# Shaping a minibinder against Lysobacter lysozyme

The target is a lysozyme from Lysobacter.

Target sequence: MLLLAAGLIRPWEGVRYTPYVDPVGVLTVCYGSTKNVDPNRKYTKAECQARLDADMREADAAVRRCVAREMPDGVRAALISLTFNVGPKPVCVGSPGKFARAGDWPNTCKSLELYKYAGGRVYRGLVLRRADERRVCEQGLR

Starting binder: DKDKELAKKLLEEVLKKAKEEGKEFKTFEELMIAYLDEIKKVLSKLDADSIDRVTEYMEEFAKEELNQ

Predicted complex (target, then binder):
């Protein structure tokens, strides 16, 4: 399950071993990691993997807290990936969480497509990322 | 422009593959989703800003190819 989520996150996040400032001014490194970033050093592969693992576990904890029931592995992996990318609100108070709490996996997976906006604009990269997550989500239903 | 050239090449490869498989698509989004694995392999080598630029260029080129 976490391996499945990692397979969704890595291709779309990419990896940067040297810290950078993201578009909203947040110091970032590795696979989008923002905690305790030292702007004056390069990070190793092992450090970036550890940061990815920690961030995925945090996203998973939010998914488990907000959808306190068993779910198909593909659904859980897709919600972890969404939460990693956009934060816990869709799962905790949005449509994906609402459908997941009701056990409505088809609509859970379909609702991922709602999260394709940044700054009020549709981003084609997000459309594709949500589609990738949706196919993994639906894969667990068959 | 590196992103523009990559977009043109990637779109041409995807359209060629669709033709070889006998598939037609009504929208750019449907085309991209149908060949998501092929597209993802190329885009995963780029940073997020480049992914957005390349996909936008691909859509522009696709409109020209579909608006024959």
């Amino acid at each position: 399950m976490l391996l499945l989520a990692a397979g969704l996150i890595r291709p779309w996040e990419g990896v940067r071993y040297t810290p950078y400032v993201d578009p909203v001014g947040v110091l970032t490194v590795c696979y989008g990691s923002t905690k305790n970033v030292d702007p004056n050093r390069k990070y190793t592969k092992a450090e970036c993997q550890a940061r990815l693992d920690a961030d995925m576990r945090e996203a998973d904890a939010a998914v488990r807290r907000c959808v306190a029931r068993e779910m198909p592995d593909g659904v859980r992996a897709a919600l972890i990936s969404l939460t990693f990318n956009v934060g816990p609100k869709p799962v905790c108070v949005g449509s994906p969480g609402k459908f997941a709490r009701a056990g409505d996996w088809p609509n859970t997976c379909k609702s991922l497509e709602l999260y394709k906006y940044a700054g009020g604009r549709v981003y084609r990269g997000l459309v594709l990322r949500r589609a990738d997550e949706r196919r993994v989500c639906e894969q667990g239903l068959r | 422009d590196k992103d523009k050239e990559l977009a043109k090449k990637l779109l041409e490869e995807v359209l060629k593959k669709a033709k070889e498989e006998g598939k037609e698509f009504k929208t750019f989004e449907e085309l991209m989703i149908a060949y998501l694995d092929e597209i993802k392999k190329v885009l995963s080598k780029l940073d997020a800003d480049s992914i957005d630029r390349v996909t936008e260029y691909m859509e522009e080129f696709a409109k020209e190819e579909l608006n024959q």

All structures and binding effects here are computed estimates, which only experiments could confirm.

## Helix 2 and the start of helix 3

The first candidate carries I39E/K40F in the binder's helix 2. I39 grazes target L128, while K40 lies against P11 and W12 and forms a salt bridge with D132. If both substitutions are made, the binder is predicted to bind far worse. No reliable complex emerges. Losing the salt bridge and putting a charge near a leucine could each be costly.

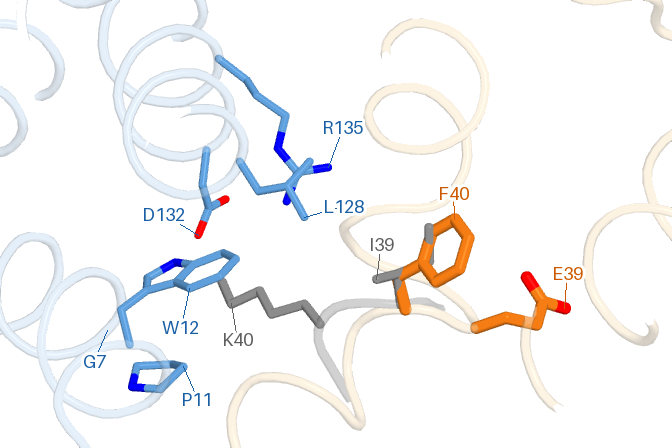
I39E/K40F overlaid on the earlier pose near target P11, W12, L128 and D132, with old side chains gray, new ones orange and target residues blue. The close-ups each come from a single predicted structure, whose polar contacts are dashed; the discussion ignores those that don't recur across predictions.

Next, E29N replaces a helix 2 glutamate that pairs with target R124 and touches V127. With E29N, the predicted grip is about the same, so the starting sequence remains the working design. Asparagine only brushes both residues, suggesting that this salt bridge adds little.

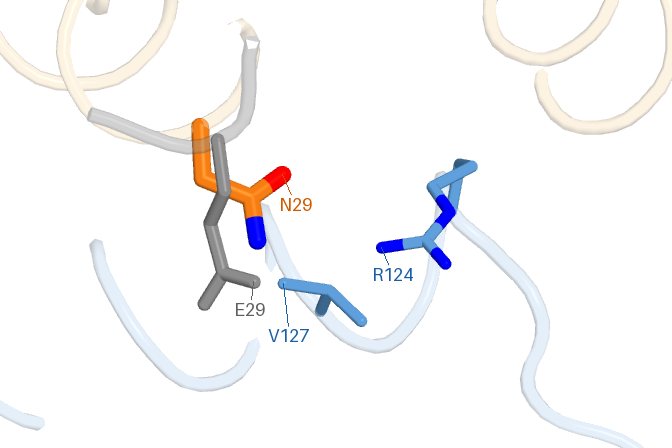
E29N beside target R124 and V127.

L43V/D52W changes two light contacts: binder L43, in helix 2, with target L128, and binder D52, in helix 3, with Y123 and G125. Bottom line: far poorer predicted binding. The model cannot place this candidate dependably. Tryptophan may be too bulky, or the shorter valine may weaken the binder's own packing.

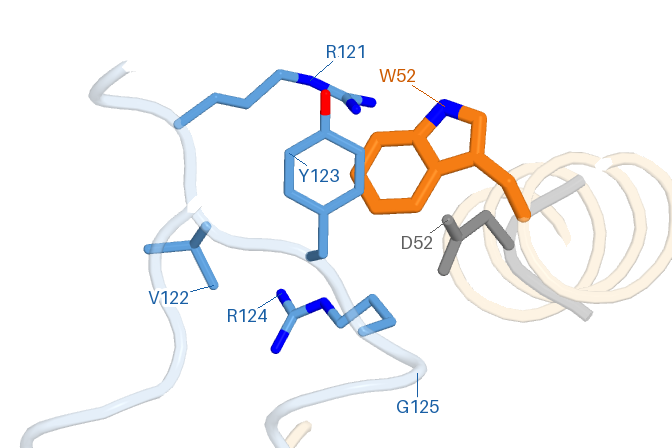
D52W overlaid on the earlier pose near target Y123 and G125.

E29N/S44D again alters the partner of target R124, and also replaces a helix 2 serine resting on target P11. Here is the call: predicted binding is down. D44 still meets P11 and N29 makes only faint contacts, while binder L36 loses its hold on target L128 and A131. Since E29N alone is neutral, the aspartate is the likelier cause.

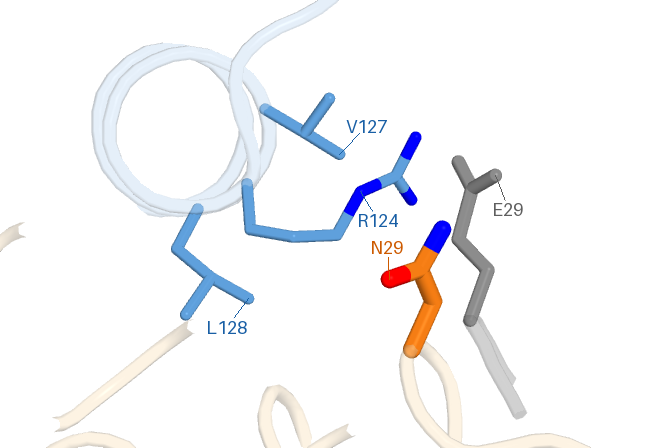
E29N near target R124, V127 and L128.

## The connecting loop and its flanking helices

D47I/D52L exchanges two binder aspartates for hydrophobic residues. D47, in the loop between helices 2 and 3, has no steady partner, and D52 skims target Y123 and G125. Under D47I/D52L, predicted affinity goes up sharply, and this becomes the working design.

I47 now lies against target R16 and Y20, and L52 against Y123, G125 and L126. Elsewhere, binder F28 reaches target R124, binder D49 meets target P23, and binder A48 forms a backbone hydrogen bond with target E13. Nonpolar side chains can probably cover these surfaces without the cost of stripping water from a charge, though the two substitutions cannot be credited separately.

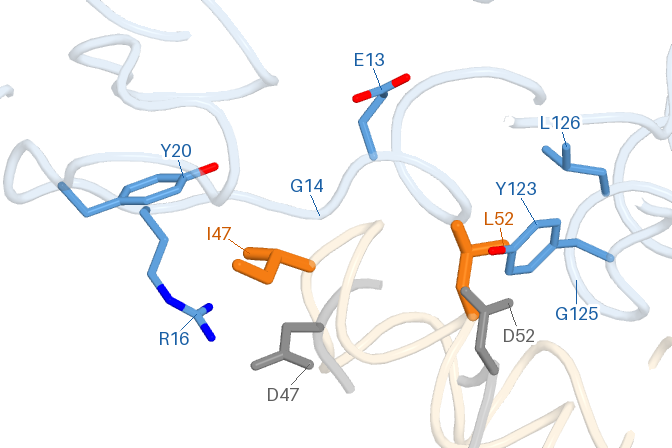
D47I/D52L among target R16, Y20, Y123, G125 and L126.

S44N enlarges the binder serine next to target P11. If it is made, binding is expected to be far weaker. Asparagine keeps the proline contact, so the contacts do not explain the drop. Together with the aspartate result, it suggests that little room is available here.

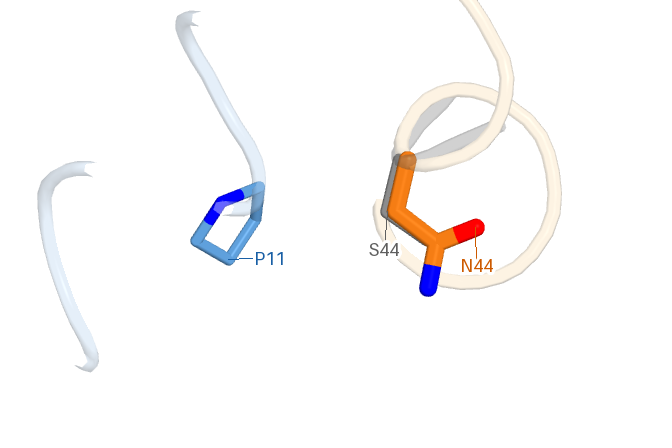
S44N against target P11.

I51F/T55Q changes the binder's helix 3, where I51 touches target W12, and T55 sits against R124 and G125, hydrogen bonding to the G125 backbone. With this pair, the modelled grip is far worse. No trustworthy arrangement is found. Both replacements are larger and may hold the helix away, and glutamine could overshoot the backbone that threonine reaches.

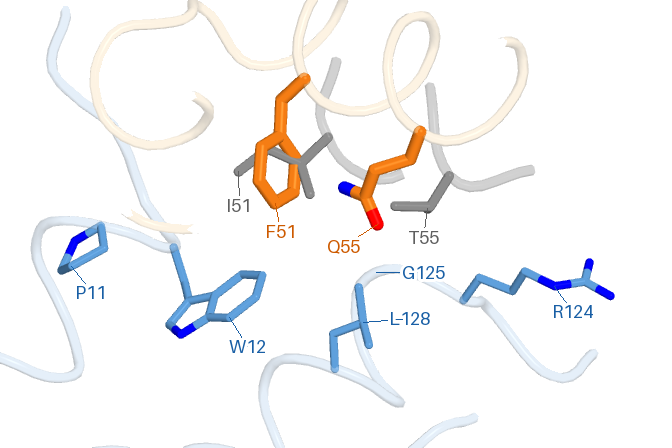
I51F/T55Q near target W12, R124 and G125.

L36K alters a helix 2 leucine nestled among target W12, L128, A131, D132 and R135. Bottom line on L36K: much poorer computed binding. The candidate has no convincing docked position. Although D132 is nearby, lysine probably puts a charge into a largely nonpolar hollow, close to the positive R135.

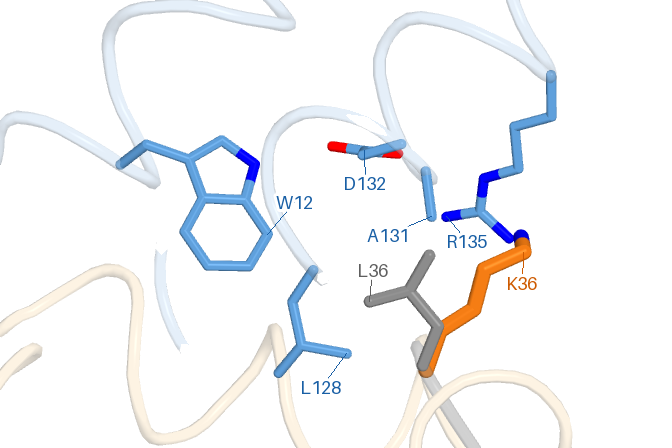
L36K overlaid on the earlier pose among target W12, L128, A131, D132 and R135.

## Facing target R124, P23 and W12

K45A/E59D shortens two binder side chains. K45, in helix 2, lightly touches target R16, and E59, in helix 3, forms a salt bridge with R124. The call for this pair is that predicted binding is far down. The model settles on no clear complex, and this candidate alone cannot show which substitution is responsible.

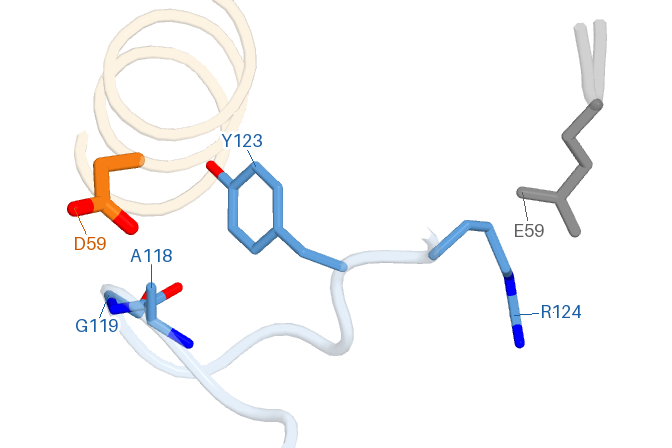
E59D overlaid on the earlier pose near target Y123 and R124.

D49M replaces the binder aspartate that meets target P23 at the start of helix 3. Under D49M, expected affinity falls steeply. No credible binding geometry results. Aspartate often stabilizes the first turn of a helix, a role methionine may fail to fill.

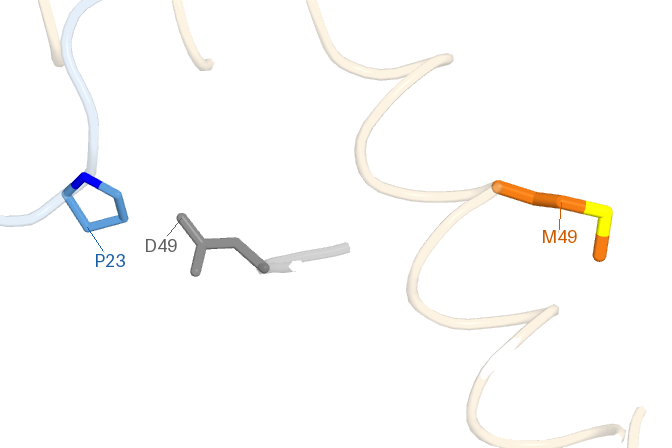
D49M overlaid on the earlier pose beside target P23.

E59D now comes alone, trimming one carbon from the binder glutamate paired with target R124. If it is made, the binder is predicted to bind better, and it joins the working design. D59 keeps both the contact and the salt bridge, while binder E29 loses its bridge to the same arginine. The shorter acid may hold R124 with less flexibility to give up. The earlier K45A/E59D loss therefore points to K45A, or to the combination.

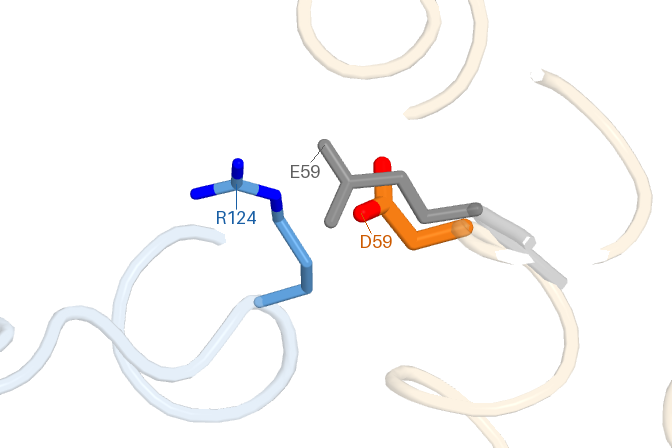
E59D beside target R124.

M32L/A48F changes both helices. Binder M32 touches target L128, and binder A48 makes the backbone hydrogen bond with target E13. With M32L/A48F, the computed grip is better, and both are carried forward.

L32 contacts target R124 as well as L128. F48 keeps the backbone bond and spreads its ring against target W12, L126 and R129, plausibly filling space that alanine leaves empty. Binder E29 regains its salt bridge, and binder D49 is no longer close to the like charge of target D22, although binder L52 loses target Y123 and L126. Either substitution could contribute to the gain.

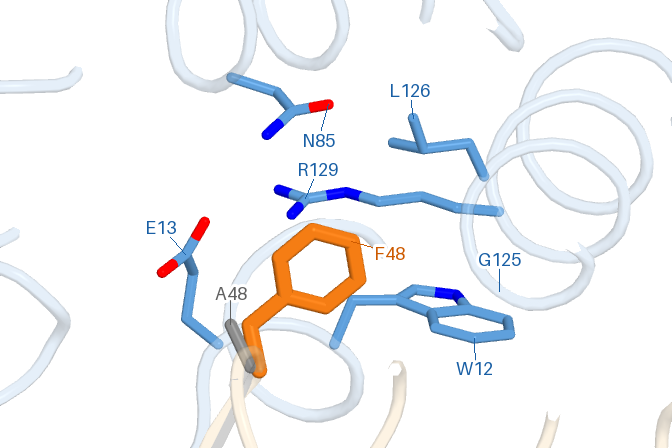
A48F among target W12, E13, L126 and R129.

## Around target L128 and R16

L36M/T55L replaces the binder leucine in the hollow by target W12 and L128, and the threonine bonded to the target G125 backbone. Bottom line: predicted binding is far poorer. M36 keeps its other neighbors but loses W12, and L55 touches only R124, having no hydroxyl for the hydrogen bond. Both losses may matter. New contacts from binder K45 to target R16 and binder L52 to target Y123 apparently do not compensate.

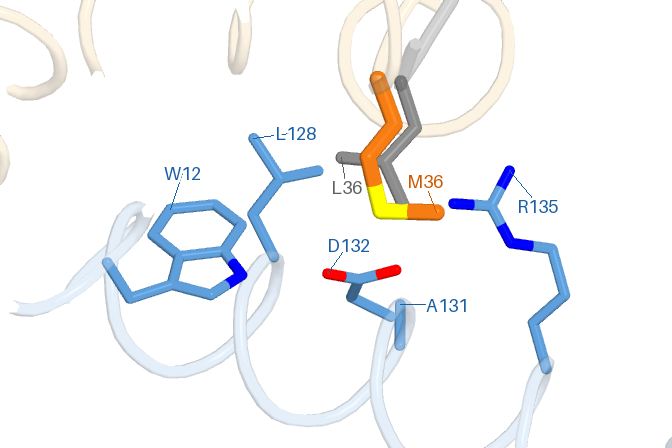
L36M among target W12, L128, A131, D132 and R135.

L32F puts a ring where the binder's leucine meets target R124 and L128. Here the call is that modelled binding is down substantially. Phenylalanine touches the same residues, so the contacts offer no explanation. A rigid ring may simply fit less well than leucine or methionine.

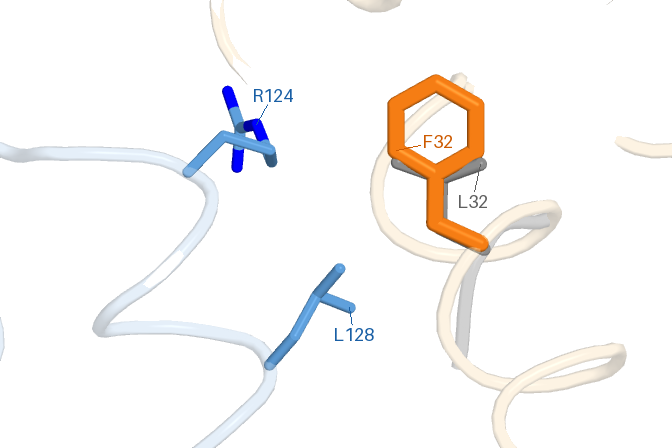
L32F beside target R124 and L128.

I47F/D59R alters the binder's loop contact with target R16 and Y20, and its helix 3 salt bridge with R124. Under this pair, predicted affinity drops heavily. The complex cannot be modelled with confidence. Arginine facing arginine would turn attraction into repulsion, and the larger ring at 47 may add crowding.

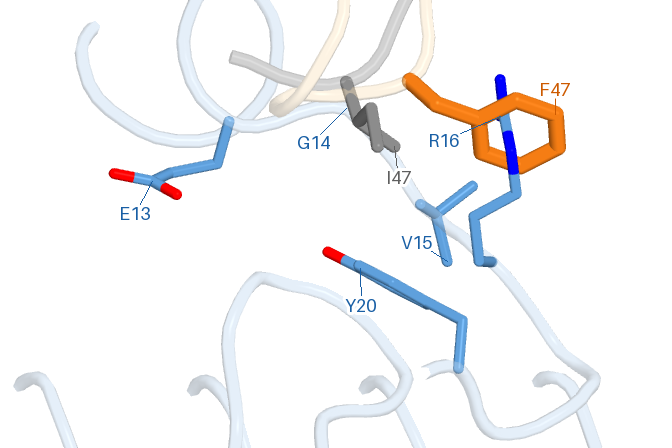
I47F overlaid on the earlier pose near target R16 and Y20.

D37E/F48Y lengthens the helix 2 aspartate paired with target R135 and adds a hydroxyl to the binder ring lying against target W12, L126 and R129. If both are made, the binder is expected to bind far worse. No dependable placement appears. The hydroxyl may be buried without a partner, or the longer acid may misalign the salt bridge.

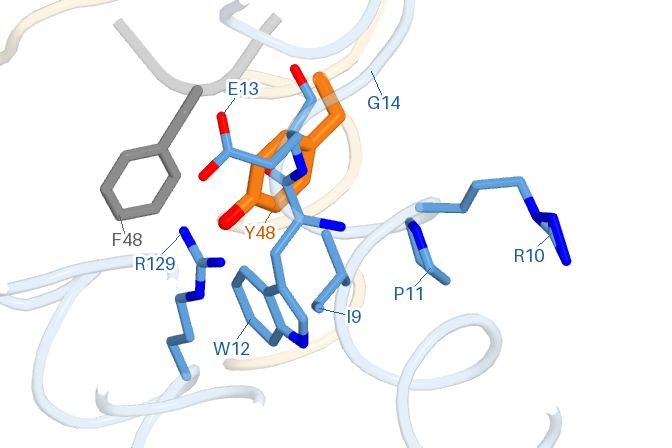
F48Y overlaid on the earlier pose near target W12, E13 and R129.

L36S/D49Q shrinks the binder leucine beside target W12 and L128 and replaces the aspartate at target P23. With L36S/D49Q, the predicted grip is far worse. S36 only grazes L128, binder I33 loses target A131, and binder D37 loses its bridge to target R135. Q49 touches target D22 and P23, and binder F28 meets target R124. Emptying the hollow probably loosens helix 2, though D49Q may share the blame.

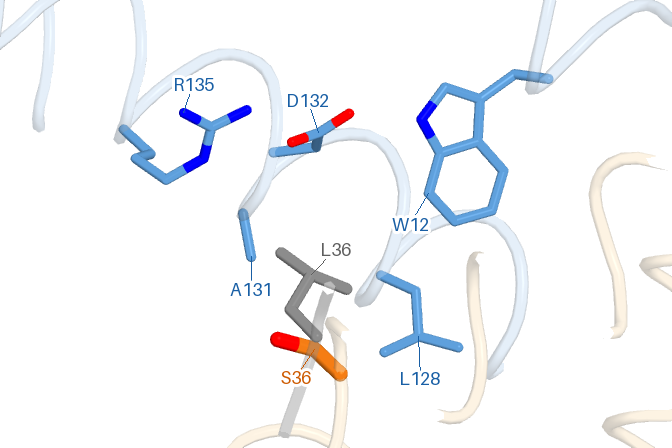
L36S near target W12, L128, A131, D132 and R135.

## The interface as a whole

The best design carries M32L/D47I/A48F/D52L/E59D. It is predicted to bind far better than the start, with a confidently modelled interface.

Final binder: DKDKELAKKLLEEVLKKAKEEGKEFKTFEELLIAYLDEIKKVLSKLIFDSILRVTEYMDEFAKEELNQ

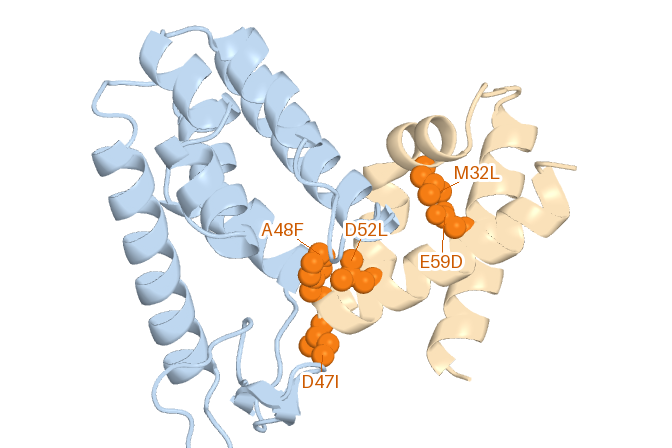
The final complex, with the target pale blue, the binder pale orange and the substituted side chains as orange spheres.

The predictions favor closely fitted nonpolar side chains across the target's W12, L126 and L128 surface. On the binder, that means leucine at 32 and 36, phenylalanine at 48 and isoleucine at 51. Isoleucine at 47 extends the coverage to target R16 and Y20, and leucine at 52 covers target G125.

Around these, the favored design keeps binder T55 bonded to the target G125 backbone, a small serine at 44 and aspartate at 49. Its charges complement the target's: binder D37, E56 and D59 pair with target R135, R121 and R124, and binder K40 pairs with target D132. Aspartate is preferred over glutamate at 59, while the bridge from binder E29 appears dispensable in the starting design.

The clearest things to avoid in the binder are lysine at 36, phenylalanine at 32, asparagine at 44 and methionine at 49, each predicted to be very costly alone. Paired substitutions also warn, less decisively, against shrinking L36, removing K45, losing the T55 hydroxyl or facing target R124 with a positive charge.